Client: The target is a secreted protein from Paracoccaceae, or possibly one domain of it, with this sequence: MRIAALIALVASPALGADDRPLSAEAFAALTTGRTITYSSGGIYYGTEQYLPGRRVIWTFGDYCQEGRWDARDDMICFTYEDDEAPSCWIFRRRADGLAAWDDDDPEGEPLVSTYQSRAPMACGPEVGV

The starting nanobody is: QVQLVESGGGLVQAGDSLRLSCAASGRTDSLKMTAWFRQAPGKEREFVAAIKLSSGTTYYADSVRGRFTISKDNAKNTVNLRMNSLKSEDTAIYYCAASLRSLSPGYKHEGVYDYWGQGTQVTVSS

Computed backbone of the complex, before any changes:
Amino acid sequence: MRIAALIALVASPALGADDRPLSAEAFAALTTGRTITYSSGGIYYGTEQYLPGRRVIWTFGDYCQEGRWDARDDMICFTYEDDEAPSCWIFRRRADGLAAWDDDDPEGEPLVSTYQSRAPMACGPEVGV
Amino acid sequence: QVQLVESGGGLVQAGDSLRLSCAASGRTDSLKMTAWFRQAPGKEREFVAAIKLSSGTTYYADSVRGRFTISKDNAKNTVNLRMNSLKSEDTAIYYCAASLRSLSPGYKHEGVYDYWGQGTQVTVSS
């Protein structure tokens, strides 16, 4: 008498197993020295230049803001000139770039990187007066 | 294309309350953020309050925090600003603005908003 034990070990889904939030060190390694363009839902969102020393320059298309980033828990938090509070994002690596979720809307549409270069960001003309 | 129309402005006395409404029409399903700005005579236009349309997360200028409340009504495609404990310093033209992007950071910067209403006057007398 042979007992055929059907052990259906359905392993937990492997999708997202290596989709952990980026550490400060991993984020710095992937970003410093690059200018990265982000989109949301297929629509241009903005462009960020990552400088040494955790410095950044951000634009929505024609105005630049200087800032810095720091890590907090699982998040990368940005503080830009004239902002009251940090803007915190959960960053994850994807096969072809980065994805980021706003910490106060983690179920929402993420930012996804659509282009990277090592060129400095071209900020728009200064508007006097 | 989106059109924004403000309503609810008027003349009130200090300590009174007032409710502004911003009605959006057109392709409103693409909007991600709505804000109120104001411009007092002789001053630059300044940020008042903003709301993320997806999450309902709100942001306030320090000068209005605790007195003003921004809220949304998805069924009517409106964003409202309830202004309590009004002061003479709140006298201004109030503008509704909307963005195709979820503005965090940058929500205080008027240059990042894609659509603007015509404005509604609020006058607070003592």
């Amino acid at each position: 008498m042979r007992i055929a034990a059907l052990i259906a070990l359905v392993a937990s889904p492997a999708l997202g197993a290596d989709d952990r939030p980026l550490s400060a060190e991993a984020f710095a390694a992937l970003t410093t020295g690059r200018t990265i363009t982000y989109s949301s839902g297929g629509i241009y969102y903005g462009t960020e230049q990552y400088l040494p020393g955790r410095r950044v320059i951000w634009t929505f298309g024609d105005y630049c803001q200087e800032g810095r980033w720091d890590a907090r828990d699982d998040m990368i938090c940005f503080t830009y000139e004239d902002d009251e509070a940090p803007s915190c994002w959960i960053f994850r690596r994807r096969a072809d770039g980065l994805a980021a979720w706003d910490d106060d809307d983690p179920e929402g549409e993420p930012l996804v990187s659509t282009y990277q270069s090592r060129a400095p960001m071209a900020c728009g003309p200064e508007v006097g007066v | 294309q989106v059109q924004l129309v403000e309503s609810g402005g008027g003349l009130v006395q200090a300590g009174d309350s007032l409710r502004l409404s911003c009605a959006a029409s057109g392709r409103t399903d693409s909007l991600k953020m709505t804000a109120w700005f104001r411009q007092a005579p002789g001053k630059e236009r300044e940020f008042v309050a903003a709301i993320k349309l997806s999450s309902g997360t709100t942001y306030y200028a320090d000068s209005v925090r605790g007195r003003f409340t921004i809220s949304k009504d998805n069924a009517k495609n409106t964003v409202n600003l309830r202004m309590n404990s009004l002061k003479s310093e709140d006298t201004a033209i109030y503008y509704c603005a909307a963005s195709l992007r979820s503005l965090s950071p940058g929500y205080k910067h008027e240059g990042v908003y894609d659509y603007w209403g015509q404005g509604t006057q609020v006058t607070v007398s003592s």

How does it sit on the target?

Consultant: It has no reliably predicted position. Every structure and outcome here comes from computation, with no binding measured. Numbering runs sequentially along each chain, and each design is compared with the parent sequence, meaning the best so far.

Client: Is G106→I, in the nanobody's CDR3 loop, predicted to be good or bad for binding?

Consultant: Bad, so the parent sequence stays. A bulky, branched side chain replaces flexible glycine, but neither design docks convincingly, so contacts cannot explain the drop.

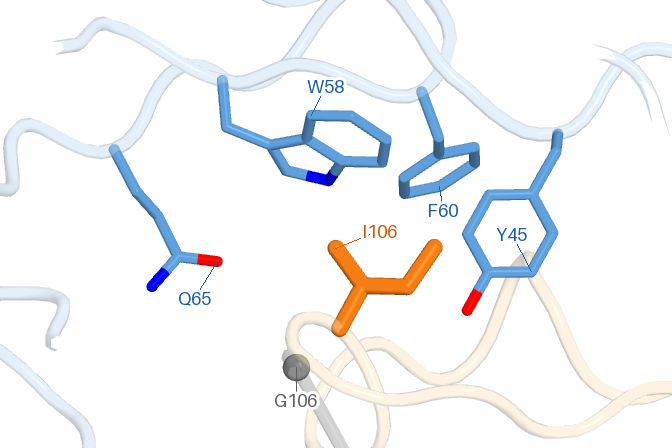
G106→I near target Y45, W58, F60 and Q65, with the old side chain gray, the new one orange and target residues blue. The close-ups each come from a single predicted structure, whose polar contacts are dashed; only those that persist from model to model count as bonds in the text.

Client: Can K108→R, also in CDR3, out-bind the parent sequence in the prediction?

Consultant: No, it ties. Arginine keeps the positive charge and forms a salt bridge with target E84, but that brings no clear gain, and the change is left behind.

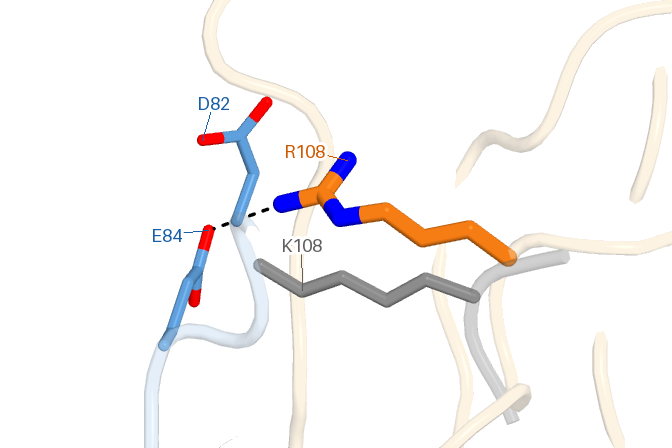
K108→R with target D82 and E84.

Client: What is the computed verdict on Y59→R + K108→N: a help, a hindrance or neither?

Consultant: Neither, really, and the pair is not kept. CDR2 gains a positive charge and CDR3 loses one, while the nanobody's placement remains uncertain.

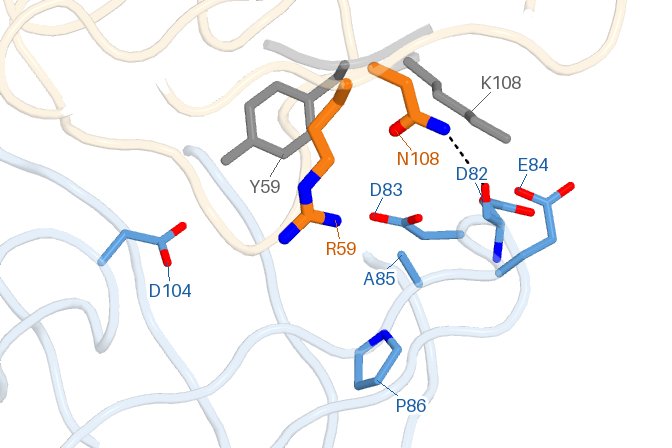
Y59→R + K108→N with target D82, D83, E84 and D104.

Client: Does S102→D, in CDR3, show enhanced predicted affinity?

Consultant: No, diminished, so it is dropped. Added negative charge may suit this acidic target poorly, though there is no dependable pose to check that against.

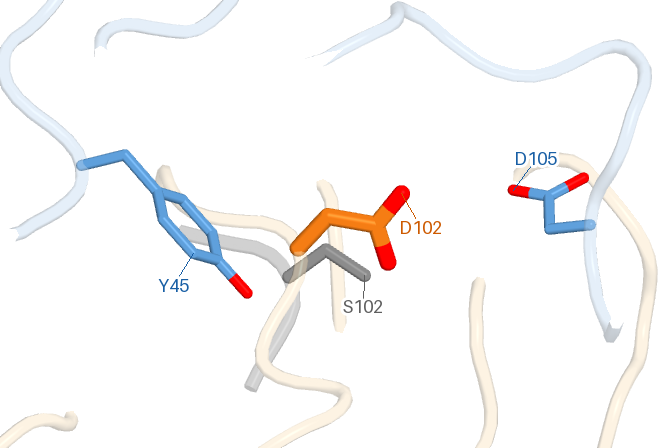
S102→D with target Y45 and D105.

Client: Is R101→T, next door, expected to be good or bad for binding?

Consultant: Bad. A long, positive side chain becomes short and neutral, but with no settled pose the cause is unclear. The starting design remains the parent sequence.

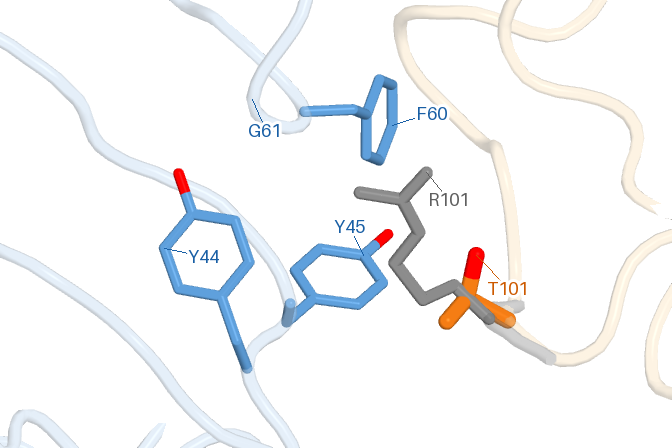
R101→T with target Y44, Y45 and F60.

Client: Can P105→H, in CDR3, out-bind the parent sequence in the model?

Consultant: Yes, by a wide margin, and it becomes the parent sequence. The nanobody now has a defined pose. Histidine hydrogen-bonds to target W58 and nestles against W58, F60, Y80 and D83. Its flat, polar ring seems well suited to this aromatic patch, and removing proline may also free the loop's backbone.

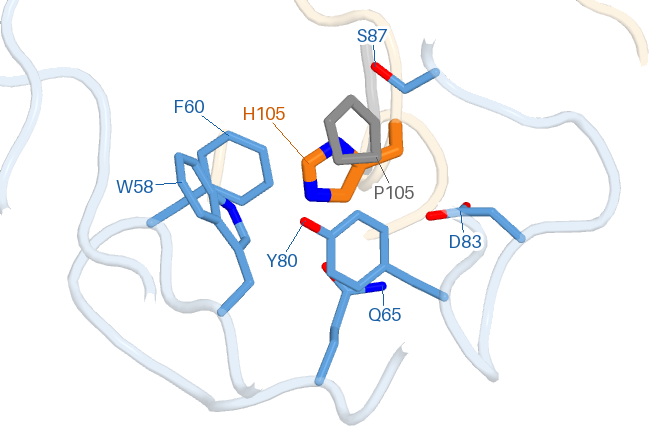
P105→H with target W58, F60, Y80 and D83.

Client: Is S55→N + H109→R a predicted help, a hindrance or neither?

Consultant: A help, and both changes carry forward. In CDR2, N55 keeps serine's contact with target D105 and adds a hydrogen bond to the backbone of target D104. In CDR3, H109 only rests against target Y63. Arginine lies along target F60 and Y63, forms a salt bridge with D62, and hydrogen-bonds to Q65 and to Y63, including its backbone. Nanobody H105 also picks up target S87. Arginine's network looks the richer addition, but the two changes share the credit.

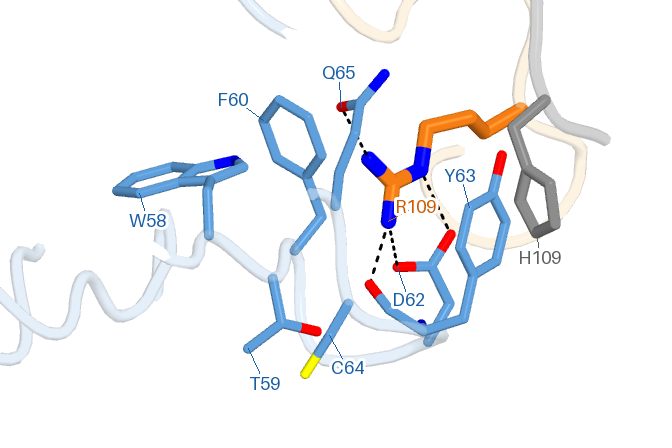
H109→R with target F60, D62, Y63 and Q65.

Client: Does S102→D + R109→K show enhanced predicted affinity?

Consultant: No, sharply diminished, and both are discarded. The backbone of nanobody S102 hydrogen-bonds to target Y45, whereas the aspartate only grazes it. Lysine still touches target F60 but gives up arginine's bonds to D62, Y63 and Q65, pairing with D83 instead. CDR2 also rearranges its bonds around target D104 and D105. Either change could be responsible.

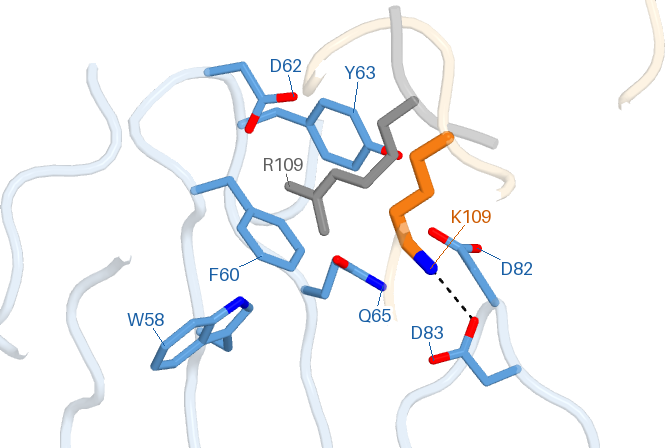
R109→K with target F60, D62, Y63, Q65 and D83.

Client: Is S104→K, in CDR3, good or bad for modelled binding?

Consultant: Neither good nor bad, so serine stays. Serine hydrogen-bonds to target D102. Lysine forms salt bridges with target D102 and D103, bonds to the C88 backbone and lies against S87 and W89. The contacts don't explain the tie, although immobilizing and dehydrating a lysine may offset its gains.

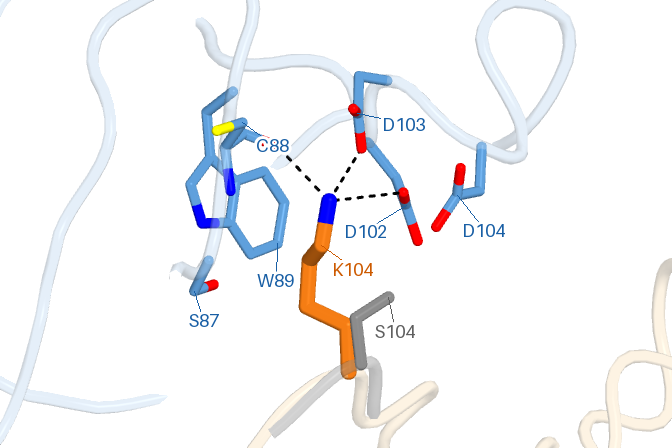
S104→K with target S87, C88, W89, D102 and D103.

Client: Can S54→R + L103→M out-bind the parent sequence in the prediction?

Consultant: Yes, it can, and it becomes the new parent sequence. In CDR2, serine's hydrogen bond to target D105 gives way to an arginine salt bridge, plus contact with target G108. Nanobody K52, N55 and T57 all gain bonds to target D104. In CDR3, methionine keeps leucine's contact with target F60 but loses Y45. A closer fit of CDR2 to the acidic loop is a plausible reason, though this design cannot separate the changes.

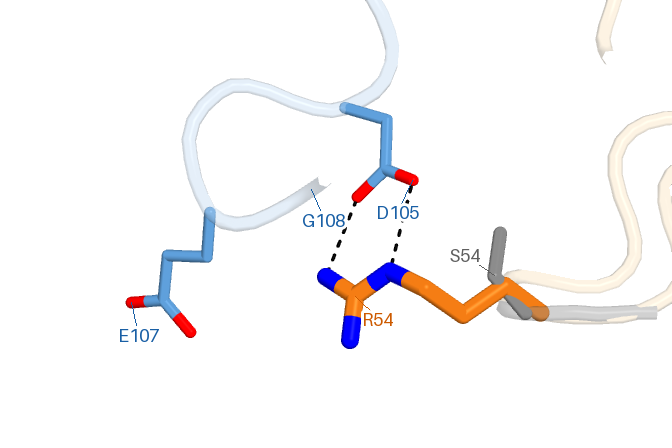
S54→R with target D105, E107 and G108.

Client: What is the computed verdict on R54→G?

Consultant: A hindrance, so arginine stays. Glycine has no lasting contact with the target, giving up the D105 salt bridge and the touch on G108. Nanobody K52 and N55 also lose bonds to target D104, although M103 gains contact with target Y45. This suggests that R54 helps hold its neighbors against the acidic loop.

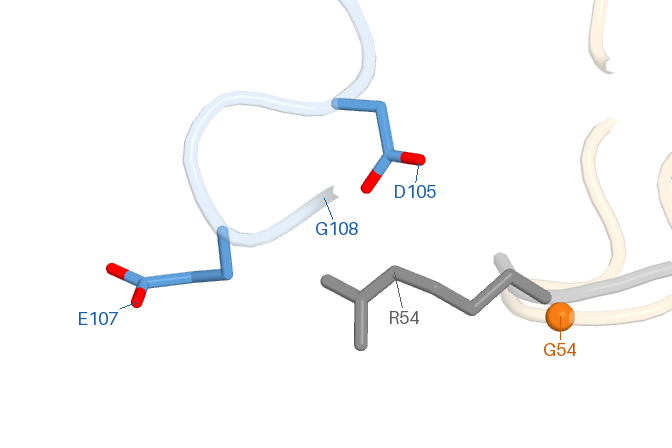
R54→G with target D105, E107 and G108.

Client: Does G106→N show enhanced predicted affinity?

Consultant: No, greatly diminished, and it is not kept. Glycine only skims target F60, while asparagine presses against it and hydrogen-bonds to target Q65. Nanobody H105 also bonds to target W58. Yet over in CDR2, N55 and T57 lose hydrogen bonds to target D104. A side chain here may shift the whole nanobody, or the loop may need glycine's flexibility.

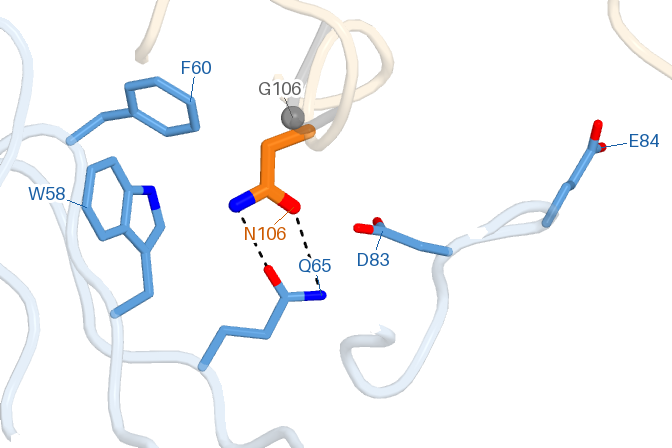
G106→N with target W58, F60 and Q65.

Client: Is Y59→D + G111→Q expected to be good or bad for binding?

Consultant: Very bad, and the parent sequence stands. Nanobody Y59 only brushes target D104, and G111 in CDR3 only brushes target D62, yet the new design has no trustworthy pose. Aspartate could be repelled by the acidic surface, or glutamine could distort CDR3, but such faint contacts don't settle it.

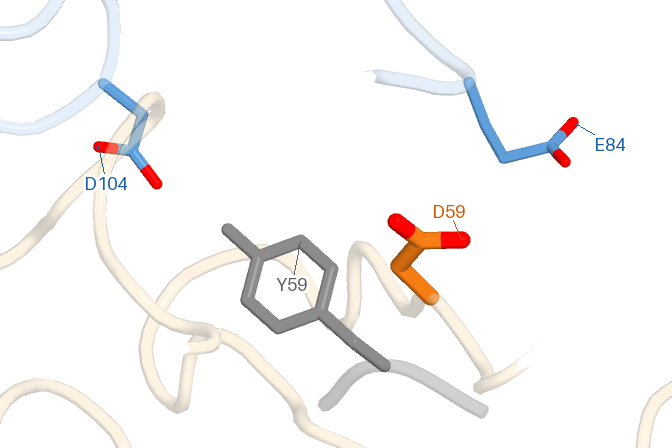
Y59→D with target E84 and D104.

Client: Can S104→Q + R109→K out-bind the parent sequence in the model?

Consultant: No, it falls short and is set aside. Glutamine keeps serine's hydrogen bond to target D102, bonds to the C88 backbone and touches S87 and W89. Nanobody R54 gains a bond to the backbone of target E107. Lysine keeps contact with target Y63 and pairs with D82, but again loses arginine's network. Its single amino group probably cannot replace arginine's broad, flat tip, though R109→K is not isolated here either.

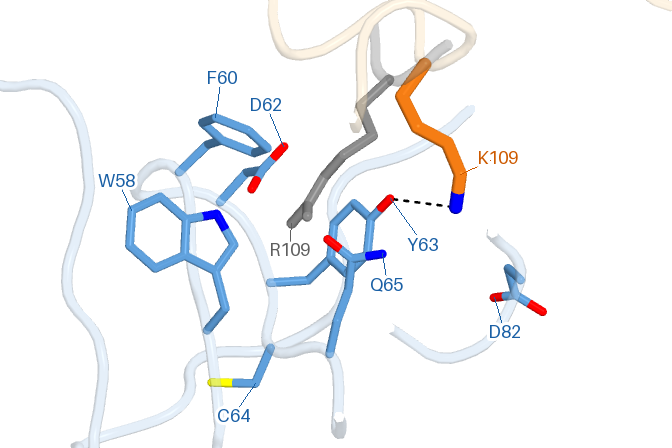
R109→K with target F60, D62, Y63, Q65 and D82.

Client: Is R101→S + G106→Y a predicted help, a hindrance or neither?

Consultant: A major hindrance, so neither is kept, and the pose becomes uncertain. Nanobody R101 lies against target Y45 and F60 and hydrogen-bonds to both backbones, a reach serine is unlikely to match. Tyrosine meanwhile puts a large ring where glycine just meets target F60. Either could unseat the loop.

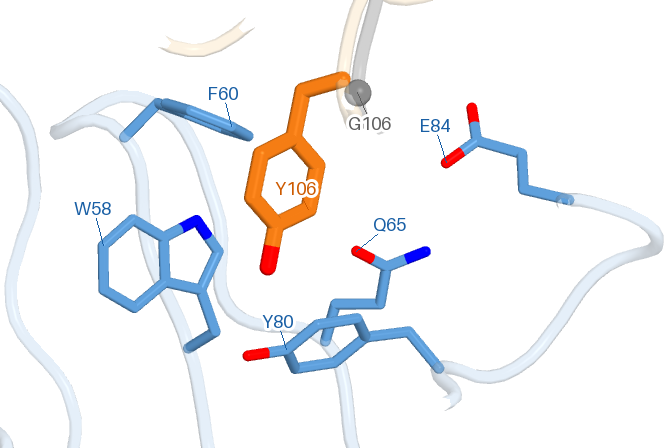
G106→Y, laid onto the parent sequence's pose, with target W58, F60, Q65 and Y80.

Client: Does H105→P show enhanced predicted affinity?

Consultant: No, much diminished, so histidine stays. Proline still touches target W58 and Y80 and adds S87, but loses F60. Despite some new contacts elsewhere, nanobody R101 loses its bond to the target Y45 backbone, and R54 and N55 lose contacts with the acidic loop. Histidine appears to position the wider interface.

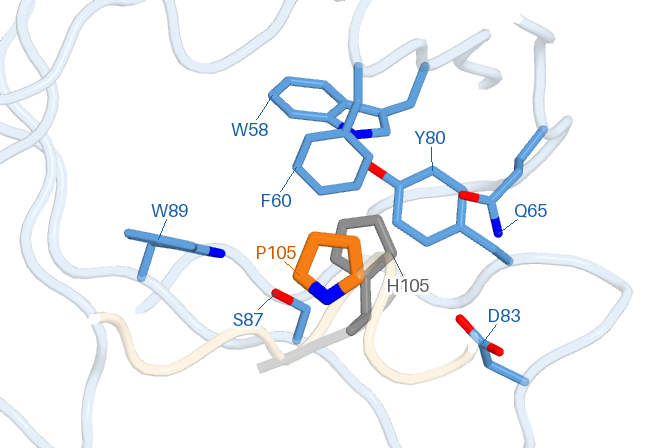
H105→P with target W58, F60, Y80 and S87.

Client: Is K52→R + R54→Y, both in CDR2, good or bad for modelled binding?

Consultant: Very bad, and both are dropped. R52 keeps lysine's salt bridges with target D102 and D104. Tyrosine rests on target D105 but cannot form arginine's salt bridge, and it loses target G108. Nanobody N55 and T57 lose contacts too. Lost charge at 54 would fit the glycine result, though the larger residue at 52 may contribute.

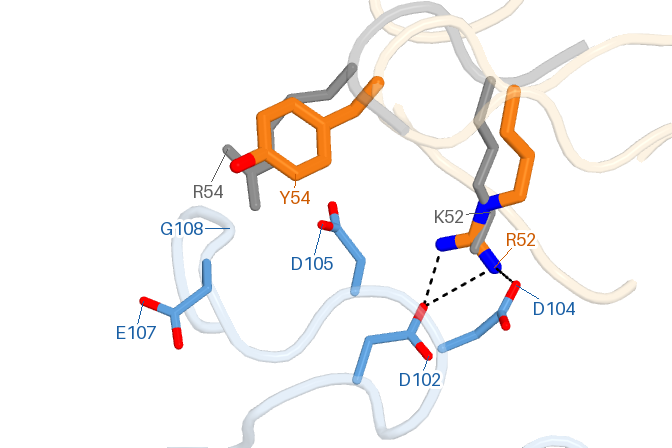
K52→R + R54→Y with target D102, D104, D105 and G108.

Client: Can G106→A + K108→S out-bind the parent sequence in the prediction?

Consultant: No, it falls far short and is not kept. Alanine makes fuller contact with target F60 than glycine does, while serine loses lysine's faint touch on target E84. Nanobody N55 and T57 lose their hydrogen bonds to target D104, as with G106→N. That hints that even a methyl group at 106 is disruptive, but the lost charge at 108 could also matter.

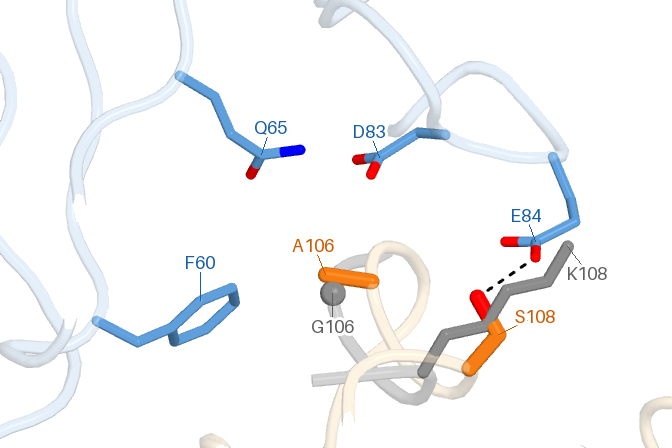
G106→A + K108→S with target F60, Q65, D83 and E84.

Client: Which design is best overall?

Consultant: The one carrying S54→R + S55→N + L103→M + P105→H + H109→R. It has a confidently modelled interface and is predicted to bind far better than the start. Its sequence is: QVQLVESGGGLVQAGDSLRLSCAASGRTDSLKMTAWFRQAPGKEREFVAAIKLRNGTTYYADSVRGRFTISKDNAKNTVNLRMNSLKSEDTAIYYCAASLRSMSHGYKREGVYDYWGQGTQVTVSS

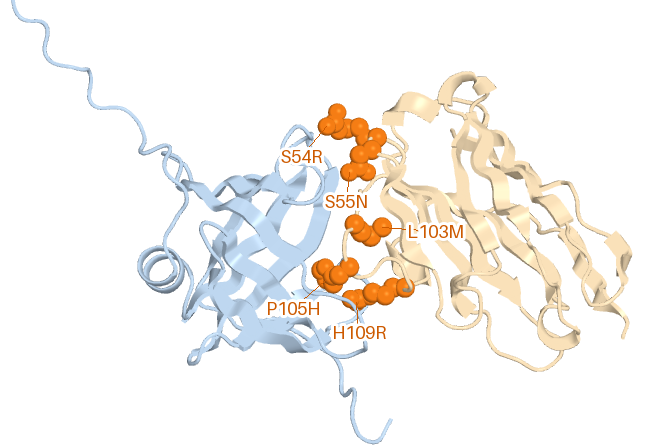
The whole final complex, with the target pale blue, the nanobody pale orange and side chains that differ from the start as orange spheres.

Client: What does this target want from a binder?

Consultant: The predictions favor a binder that covers an aromatic patch and an acidic loop together. On the patch, they favor CDR3 with histidine at 105 against target W58, F60 and Y80, and long, hydrogen-bonding arginines at 101, by target Y45 and F60, and at 109, by target D62, Y63 and Q65. Nonpolar M103 and V112 rest on target F60, while the S102 backbone bonds to target Y45. Position 104 faces target D102, where serine does as well as lysine.

At the acidic stretch of target D102, D104 and D105, they favor positive charges at nanobody 52 and 54, supported by the small polar side chains of N55 and T57.

They disfavor proline at 105, losing arginine at 54 or 101, and every replacement tried for G106. Lysine at 109 and added aspartates also look unfavorable, though that evidence comes mostly from paired changes. Above all, the predictions give little reward for extra contacts at one position when another loop loses its hold.